# What a basic, small-residue surface asks of a binder

The site poses an awkward chemical problem. It carries several positive charges, offers few large greasy side chains, and includes a loop whose backbone wants hydrogen-bonding partners. A binder has to answer all three at once.

The target is a DUF4248 domain-containing protein from Bacteroidales; the sequence used may be one domain of it.

Target sequence: MKTSEEDNEFQCRTYGKSELAQLYCPNIEAKTAVAKLNQWIALNPGLKEGLEDKGLRHCAKQYTPAQVRLIVNALGEP

Starting binder, 82 residues: SIFVDVDFGEEVSEDVAEQIYERFMAALRADPDLAPHIPTAFPQVDLDDKGVYFLADVDSEELAKKIEAIARRVGDEVLAEN

On the target, helices contribute Lys31, Val34, Ala35, Asn38, Gln39 and Ala42, and loops contribute Arg57, His58, Cys59, Ala60 and Lys61. The binder's helix 1 faces the loop residues, while its strands and the loop holding Phe42 mostly face the helices.

The structures and every effect on binding described here are computed, not measured in an experiment. Each variant is compared with the working design, the best so far, and replaces it only if predicted to bind better.

## Helix 1 against the target's loop

Q: Assume A17P, E18F and Y21M were introduced. Is binding to the target predicted to drop?

A: Yes, it is predicted to drop sharply. On helix 1, Ala17 rests against the target's Cys59 and Tyr21 against His58, while Glu18 packs on His58 and its side chain hydrogen-bonds to the backbone of His58 and Cys59. The model finds no reliable placement for the replacements. Proline often disrupts a helix, which may contribute.

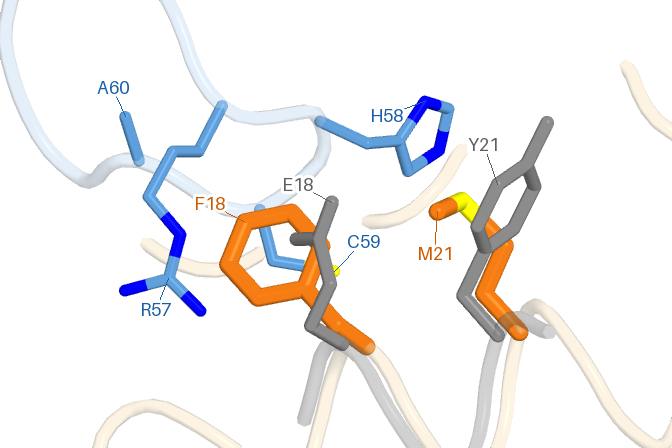
Binder substitutions E18F and Y21M, old side chains gray and new ones orange, laid onto the earlier pose near the target's Arg57, His58, Cys59 and Ala60 in blue. Only one of the repeated predictions is pictured each time, with dashes for its possible hydrogen bonds; a bond that most other predictions lack is treated as absent in the text.

Q: Does combining D7L, E14I and E18I compromise binding relative to the working design?

A: Yes, the prediction is a large loss. Asp7, on strand 1, forms a salt bridge with the target's Lys31. On helix 1, Glu14 touches Ala60 and hydrogen-bonds to the backbone of Lys61, and Glu18 does the same for His58 and Cys59. The new pose is too uncertain to read. A plausible cause is the loss of both glutamates, since isoleucine's side chain cannot hydrogen-bond.

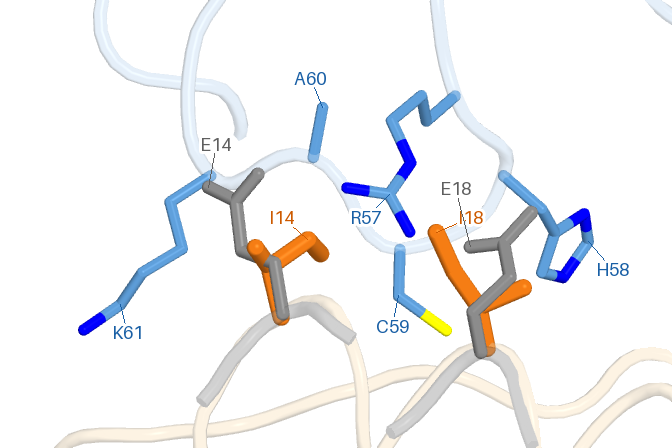
Binder substitutions E14I and E18I, laid onto the earlier pose near the target's Arg57, His58, Cys59, Ala60 and Lys61.

Q: Is binding gained or reduced with E14V, Y21N and L47I?

A: Reduced, by a large predicted margin. Glu14 and Tyr21 hold the target's loop from helix 1, and Leu47, on strand 2, packs against the target's Lys61. What the new side chains touch cannot be said with confidence. Valine cannot supply glutamate's hydrogen bond, a likely part of the loss; L47I is a milder change whose share is unknown.

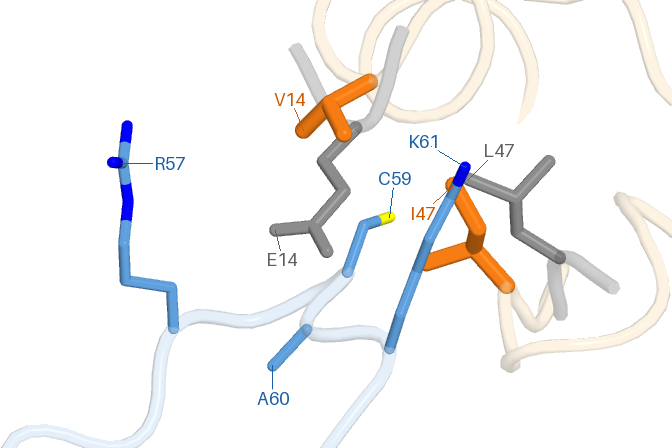
Binder substitutions E14V and L47I near the target's Arg57, Cys59, Ala60 and Lys61.

## The strands and their lysine neighbors

Q: Does the set V45I, D49E and L55K leave binding unchanged?

A: No, binding is predicted to go down steeply. Val45, on strand 2, uses its own backbone to hydrogen-bond to the target's His58. Asp49, in a loop, lightly contacts Lys61, and Leu55, on strand 3, lightly contacts Lys31 and Ala35. The variant has no dependable pose. Perhaps Leu55 matters most: lysine puts a charge where a greasy side chain sat near Ala35.

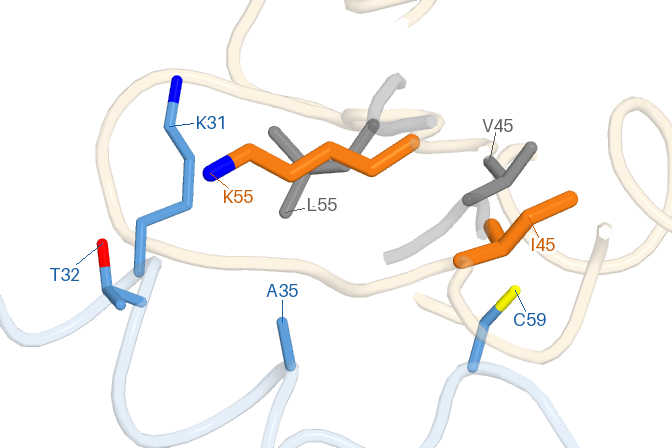
Binder substitutions V45I and L55K near the target's Lys31, Thr32, Ala35 and Cys59.

Q: Assume D7W, Y21T and L47D were introduced. Is binding predicted to drop?

A: Yes, a large drop is predicted. The working design has Asp7 paired with the target's Lys31, Tyr21 against His58 and Leu47 against Lys61. None of the replacements can be placed with confidence. Threonine is much smaller than tyrosine and has no aromatic ring, so weaker cover over His58 is one plausible reason.

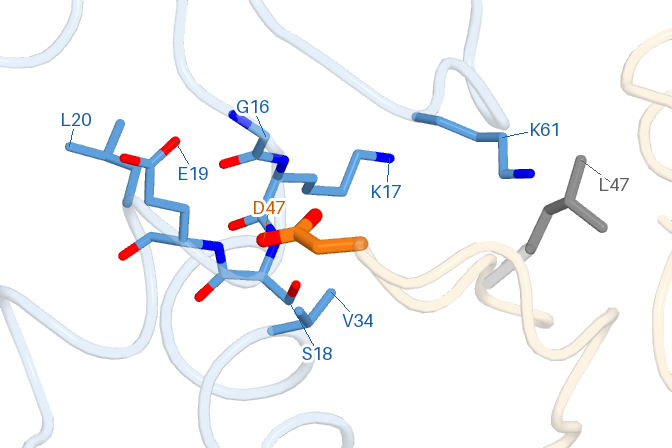
Binder substitution L47D, laid onto the earlier pose near the target's Gly16, Lys17, Ser18, Glu19, Leu20, Val34 and Lys61.

Q: Does combining E14Q, D15S and D49N compromise binding relative to the working design?

A: Yes, heavily, according to the prediction. The binder shifts on the target. Gln14 only grazes Cys59, and Ser15 loses the salt bridge that Asp15, on helix 1, makes with Arg57. Asn49 still lightly contacts Lys61, as Asp49 did. On strand 2, Gln44 lets go of Ala35, and Val45 swaps its backbone hydrogen bond to His58 for packing on Cys59. Phe3 gains contact with Ala35. Removing three negative charges near Arg57 and Lys61 probably weakens the attraction.

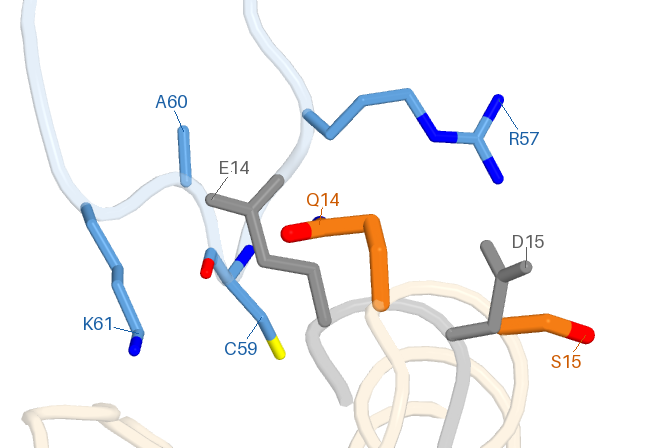
Binder substitutions E14Q and D15S near the target's Arg57, Cys59, Ala60 and Lys61.

Q: Is binding gained or reduced with D46V, D49Y and L55D?

A: Reduced, and the predicted loss is large. Asp46, on strand 2, forms a salt bridge with the target's Lys17 and hydrogen-bonds to Asn38; Asp49 and Leu55 make only light contacts. With no trustworthy pose, the loss cannot be assigned. One candidate is L55D, which again puts a charge in place of a greasy side chain near Ala35.

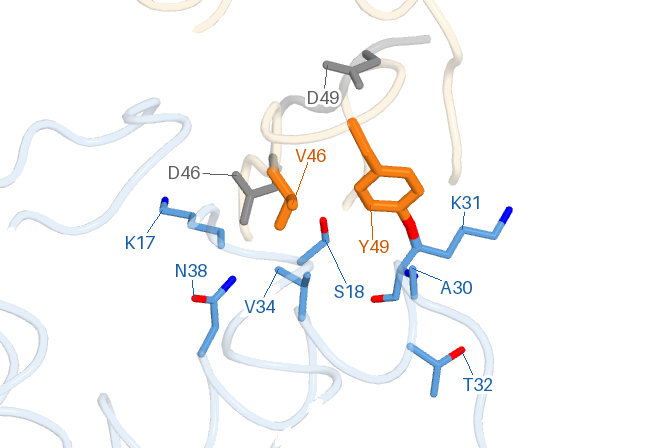
Binder substitutions D46V and D49Y near the target's Lys17, Ser18, Ala30, Lys31, Thr32, Val34 and Asn38.

## Phe42 and strand 2

Q: Does the set R29K, F42H and D57N leave binding unchanged?

A: Yes, it is predicted to stay about level, so the working design stands. Position 29 on helix 1 and position 57 on strand 3 have no steady target contact before or after. Phe42, in the loop before strand 2, packs on the target's Asn38, Gln39 and Ala42; His42 keeps only Gln39. Gln44 also loses its hydrogen bond to the backbone of Ala35. New contacts from Glu18 to Arg57 and Leu55 to Lys31 may offset this.

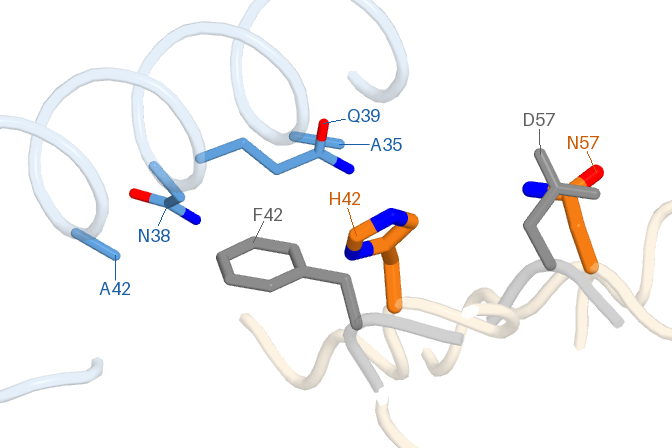
Binder substitutions F42H and D57N near the target's Ala35, Asn38, Gln39 and Ala42.

Q: Assume E14Y, E18R and L47H were introduced. Is binding predicted to drop?

A: Yes, and by a lot in the prediction. Both glutamates hydrogen-bond to the target's loop backbone, and Leu47 packs on Lys61. The model cannot settle where the new side chains go. Arginine brings a positive charge to a region already holding the target's Arg57 and Lys61, so repulsion may contribute.

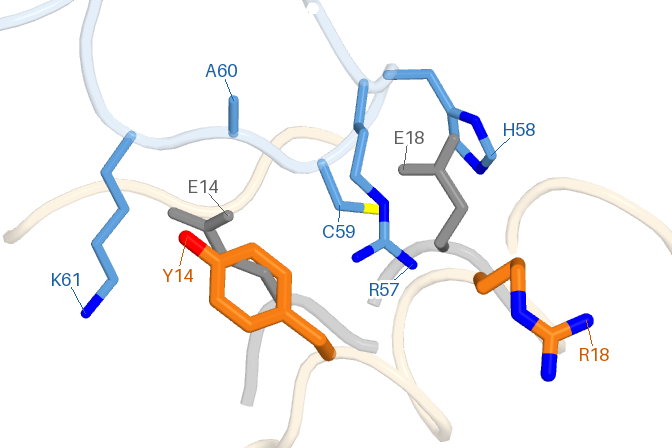
Binder substitutions E14Y and E18R near the target's Arg57, His58, Cys59, Ala60 and Lys61.

Q: Does combining F42Q, D46Y and L47P compromise binding relative to the working design?

A: Yes, a clear loss is predicted. Gln42 only brushes the target's Gln39 and Ala42. Tyr46 gives up Lys17 and Asn38 to pack on Lys31 and Val34, while Pro47 keeps Lys61 and adds Cys59. Phe3 now reaches Ala35, Asp5 packs on Lys31 and Glu11 forms a salt bridge with Lys61, but Val45 loses its backbone hydrogen bond to His58. Glutamine lacks phenylalanine's greasy ring, which may explain part of the loss.

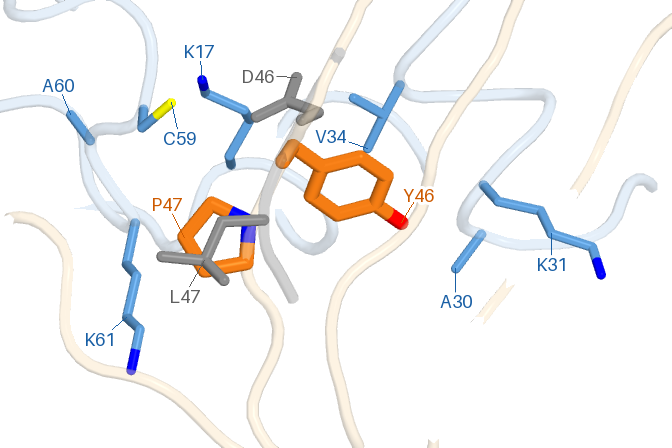
Binder substitutions D46Y and L47P near the target's Lys17, Ala30, Lys31, Val34, Cys59, Ala60 and Lys61.

## Strand 3 and the surface around Lys31

Q: Is binding gained or reduced with G9K, Y53W and D57E?

A: Gained, by a clear predicted margin, and this variant becomes the working design. Lys9, in a loop, and Glu57, on strand 3, have no steady target contact, like the residues they replace. Tyr53, also on strand 3, packs on the target's Lys31; Trp53 covers Val34 and Ala35 too. The larger aromatic surface may help, though the three substitutions are not separated.

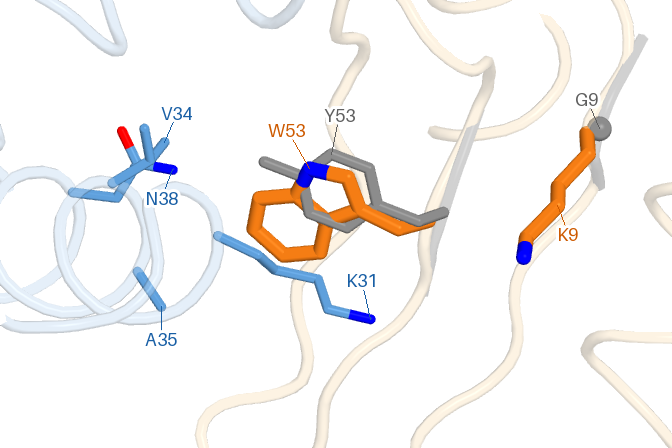
Binder substitutions G9K and Y53W near the target's Lys31, Val34, Ala35 and Asn38.

Q: Does the set E14R, Y21W and L47I leave binding unchanged?

A: No, binding is predicted to go down by a large amount. Glu14, Tyr21 and Leu47 still hold the target's Ala60 and Lys61, His58, and Lys61 respectively. The variant gives no clear pose. Arg14 reverses the charge of a residue that sits beside Lys61, a plausible source of trouble.

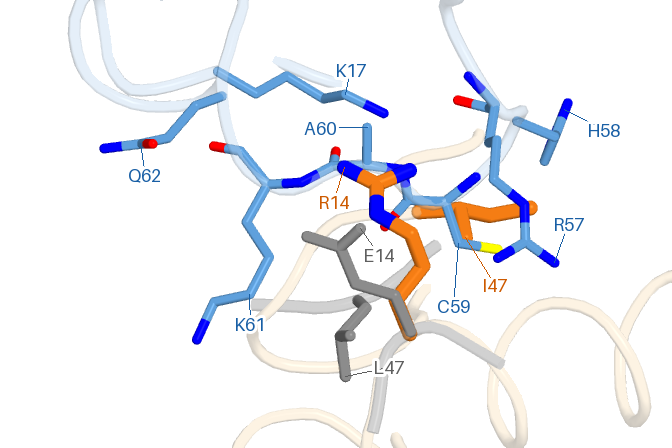
Binder substitutions E14R and L47I, laid onto the earlier pose near the target's Lys17, Arg57, His58, Cys59, Ala60, Lys61 and Gln62.

## The Gln44 neighborhood

Q: Assume F42Y, Q44P and D48Y were introduced. Is binding predicted to drop?

A: Yes, the predicted drop is large. Tyr42 keeps only the target's Asn38. Pro44 loses everything Gln44 offered: packing on Ala35, a hydrogen bond to its backbone and another to Asn38. Tyr48, on strand 2, packs on Lys31, where Asp48 lightly contacted Lys61. Helix 1 adjusts its contacts with the target's loop, but Val45's backbone hydrogen bond to His58 and Asp49's salt bridge with Lys61 disappear. Proline's side chain cannot replace glutamine's hydrogen bonds, a likely contributor.

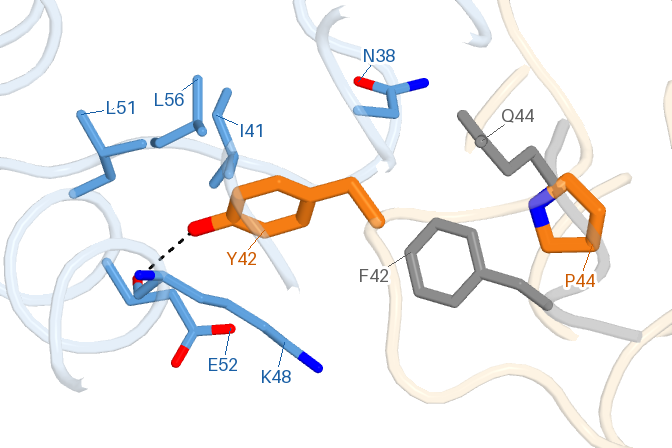
Binder substitutions F42Y and Q44P, with the old binder laid onto the new pose, near the target's Asn38, Ile41, Lys48, Leu51, Glu52 and Leu56.

Q: Does combining F42Q, D46Y and W53Y compromise binding relative to the working design?

A: Yes, it is predicted to be clearly weaker. Gln42 again only skims the target's Gln39 and Ala42. Tyr46 trades Lys17 and Asn38 for Lys31 and Val34, and Tyr53 keeps Lys31 but loses Val34 and Ala35. Gln44 packs on Asn38 and Val45 on Cys59, yet Asp7 loses its salt bridge with Lys31. Less greasy and aromatic contact at positions 42 and 53 may be the cause.

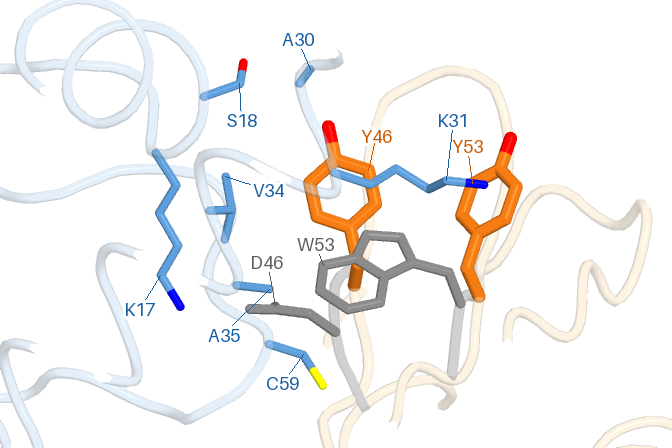
Binder substitutions D46Y and W53Y near the target's Lys17, Ser18, Ala30, Lys31, Val34, Ala35 and Cys59.

## Helix 1 with its strand partners

Q: Is binding gained or reduced with E14I, E18M and L55F?

A: Reduced, with a large predicted loss. The pose shifts. Ile14 just grazes the target's Cys59, and Met18 still packs on His58 without glutamate's hydrogen bonds to the loop backbone. Phe55 packs on Ala35 and Leu47 on Cys59, but Asp15, Ala17 and Tyr21 lose Arg57, Cys59 and His58 respectively. Greasy side chains are probably poor substitutes for the two glutamates.

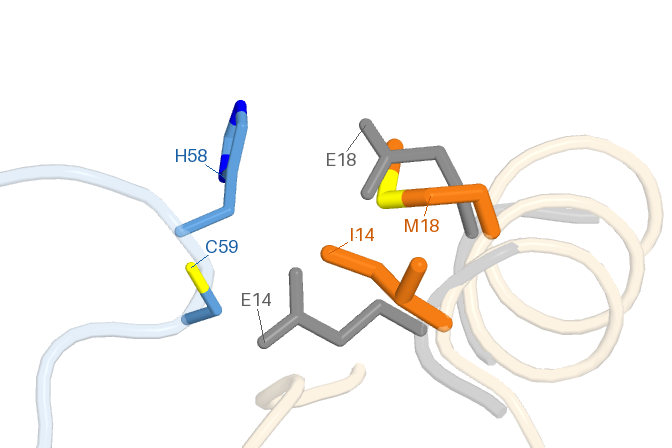
Binder substitutions E14I and E18M, with the old binder laid onto the new pose, near the target's His58 and Cys59.

Q: Does the set E14L, Y21A and Q44F leave binding unchanged?

A: No, binding is predicted to go down severely. Glu14 and Gln44 each hydrogen-bond to the target's backbone, at Lys61 and Ala35, and Tyr21 covers His58. The new contacts cannot be read reliably. Leucine and phenylalanine have no hydrogen-bonding side chains, which may well matter here.

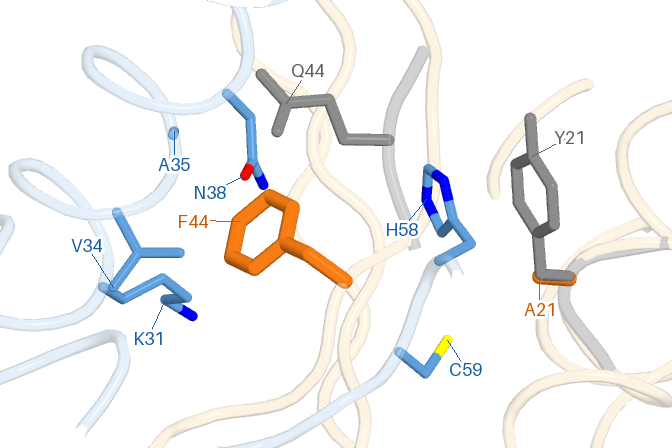
Binder substitutions Y21A and Q44F, laid onto the earlier pose near the target's Lys31, Val34, Ala35, Asn38, His58 and Cys59.

## Positions 7, 46 and 53, then back to the rim

Q: Assume D7S, D46I and W53Y were introduced. Is binding predicted to drop?

A: No, it is predicted to rise clearly, and this variant becomes the working design. Ser7 loses the salt bridge with the target's Lys31. Ile46 gives up Lys17 and Asn38 but packs on Val34 and Ala35, while Tyr53 returns to contacting Lys31 alone. Val45 gains Cys59. Greasy isoleucine suits Val34 and Ala35, a plausible reason for the gain, though nothing isolates it.

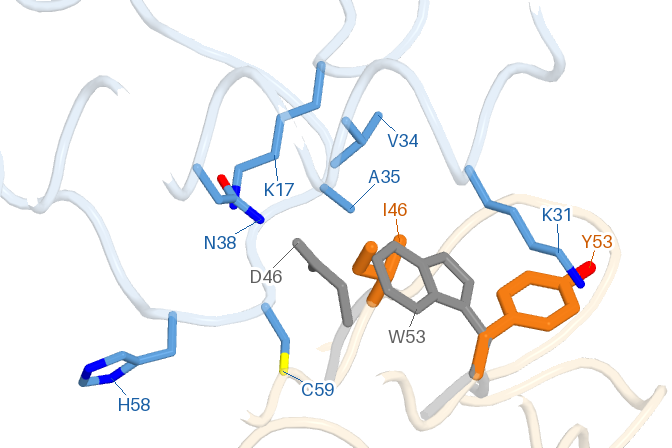
Binder substitutions D46I and W53Y near the target's Lys17, Lys31, Val34, Ala35, Asn38, His58 and Cys59.

Q: Does combining D15P, F42H and D48Q compromise binding relative to the working design?

A: Yes, a clear loss is predicted. Pro15 drops the salt bridge with the target's Arg57, and Asp49 loses its own with Lys61. His42 keeps Gln39 and adds the target's Leu43, but leaves Asn38 and Ala42. Gln48 packs on Ala30 and Lys31, and Gln44 on Asn38. The two missing salt bridges probably outweigh these gains.

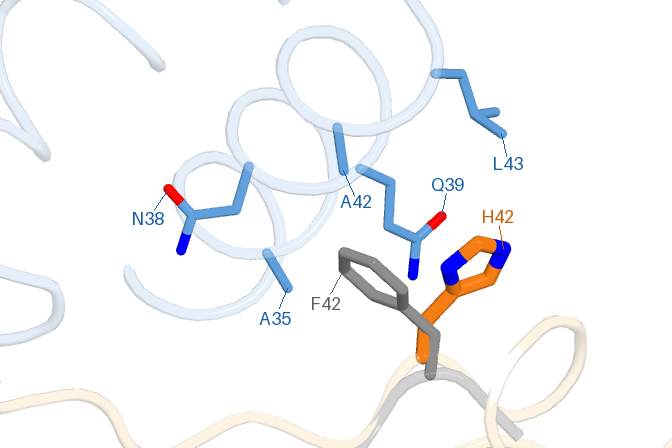
Binder substitution F42H near the target's Ala35, Asn38, Gln39, Ala42 and Leu43.

Q: Is binding gained or reduced with E18L, F42Y and Y53P?

A: Reduced, by a large predicted margin. Glu18 packs on the target's Arg57 and His58 and bonds to the loop backbone, Phe42 covers Asn38, Gln39 and Ala42, and Tyr53 packs on Lys31. No replacement has a confident position. Proline lacks tyrosine's aromatic ring, one possible reason among several.

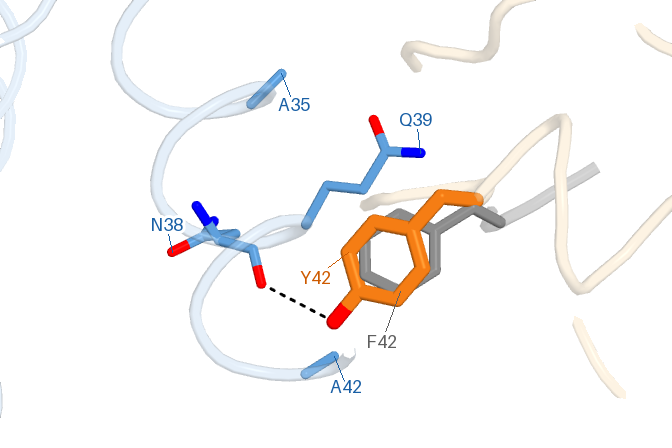
Binder substitution F42Y near the target's Ala35, Asn38, Gln39 and Ala42.

The best design overall is therefore the one carrying D7S, G9K, D46I and D57E, with Tyr53 as at the start. It is predicted to bind far better than the starting design.

Final binder: SIFVDVSFKEEVSEDVAEQIYERFMAALRADPDLAPHIPTAFPQVILDDKGVYFLAEVDSEELAKKIEAIARRVGDEVLAEN

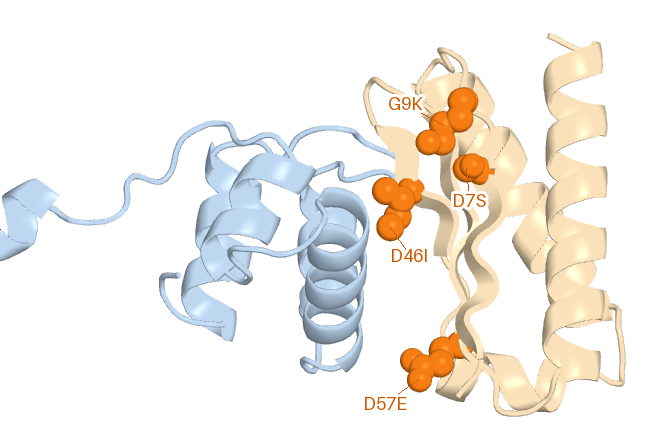
The whole final complex, with the target pale blue, the binder pale orange, and side chains that differ from the start as orange spheres.

## What this target wants from a binder

The predictions favor a helix 1 that keeps Glu14 and Glu18 for the target's loop backbone, Asp15 for Arg57, Tyr21 for His58 and small Ala17 beside Cys59. Every set that changed any of these is predicted to lose, whether the newcomer was greasy, polar or, at 14 and 18, positive. Since edits always came in threes, each residue's own share stays uncertain.

On the helical side, they favor Gln44 for Ala35 and Asn38, and Phe42 for Asn38, Gln39 and Ala42. Histidine at 42 held level once and lost once in other company; glutamine and tyrosine appeared only in losing sets. Position 46 appears to suit isoleucine against Val34 and Ala35, but valine and tyrosine there fell in other combinations. Position 53 favors an aromatic ring over Lys31, with tyrosine and tryptophan both found in improved designs.

Leu47, Val45, Asp49 and Leu55 are also best left alone on this evidence. Asp7 looks replaceable by serine, at least alongside D46I and W53Y, while Asp5 keeps a salt bridge with Lys31. The main things to avoid are greasy or positive replacements for the helix 1 glutamates, and proline at 17, 44 or 53.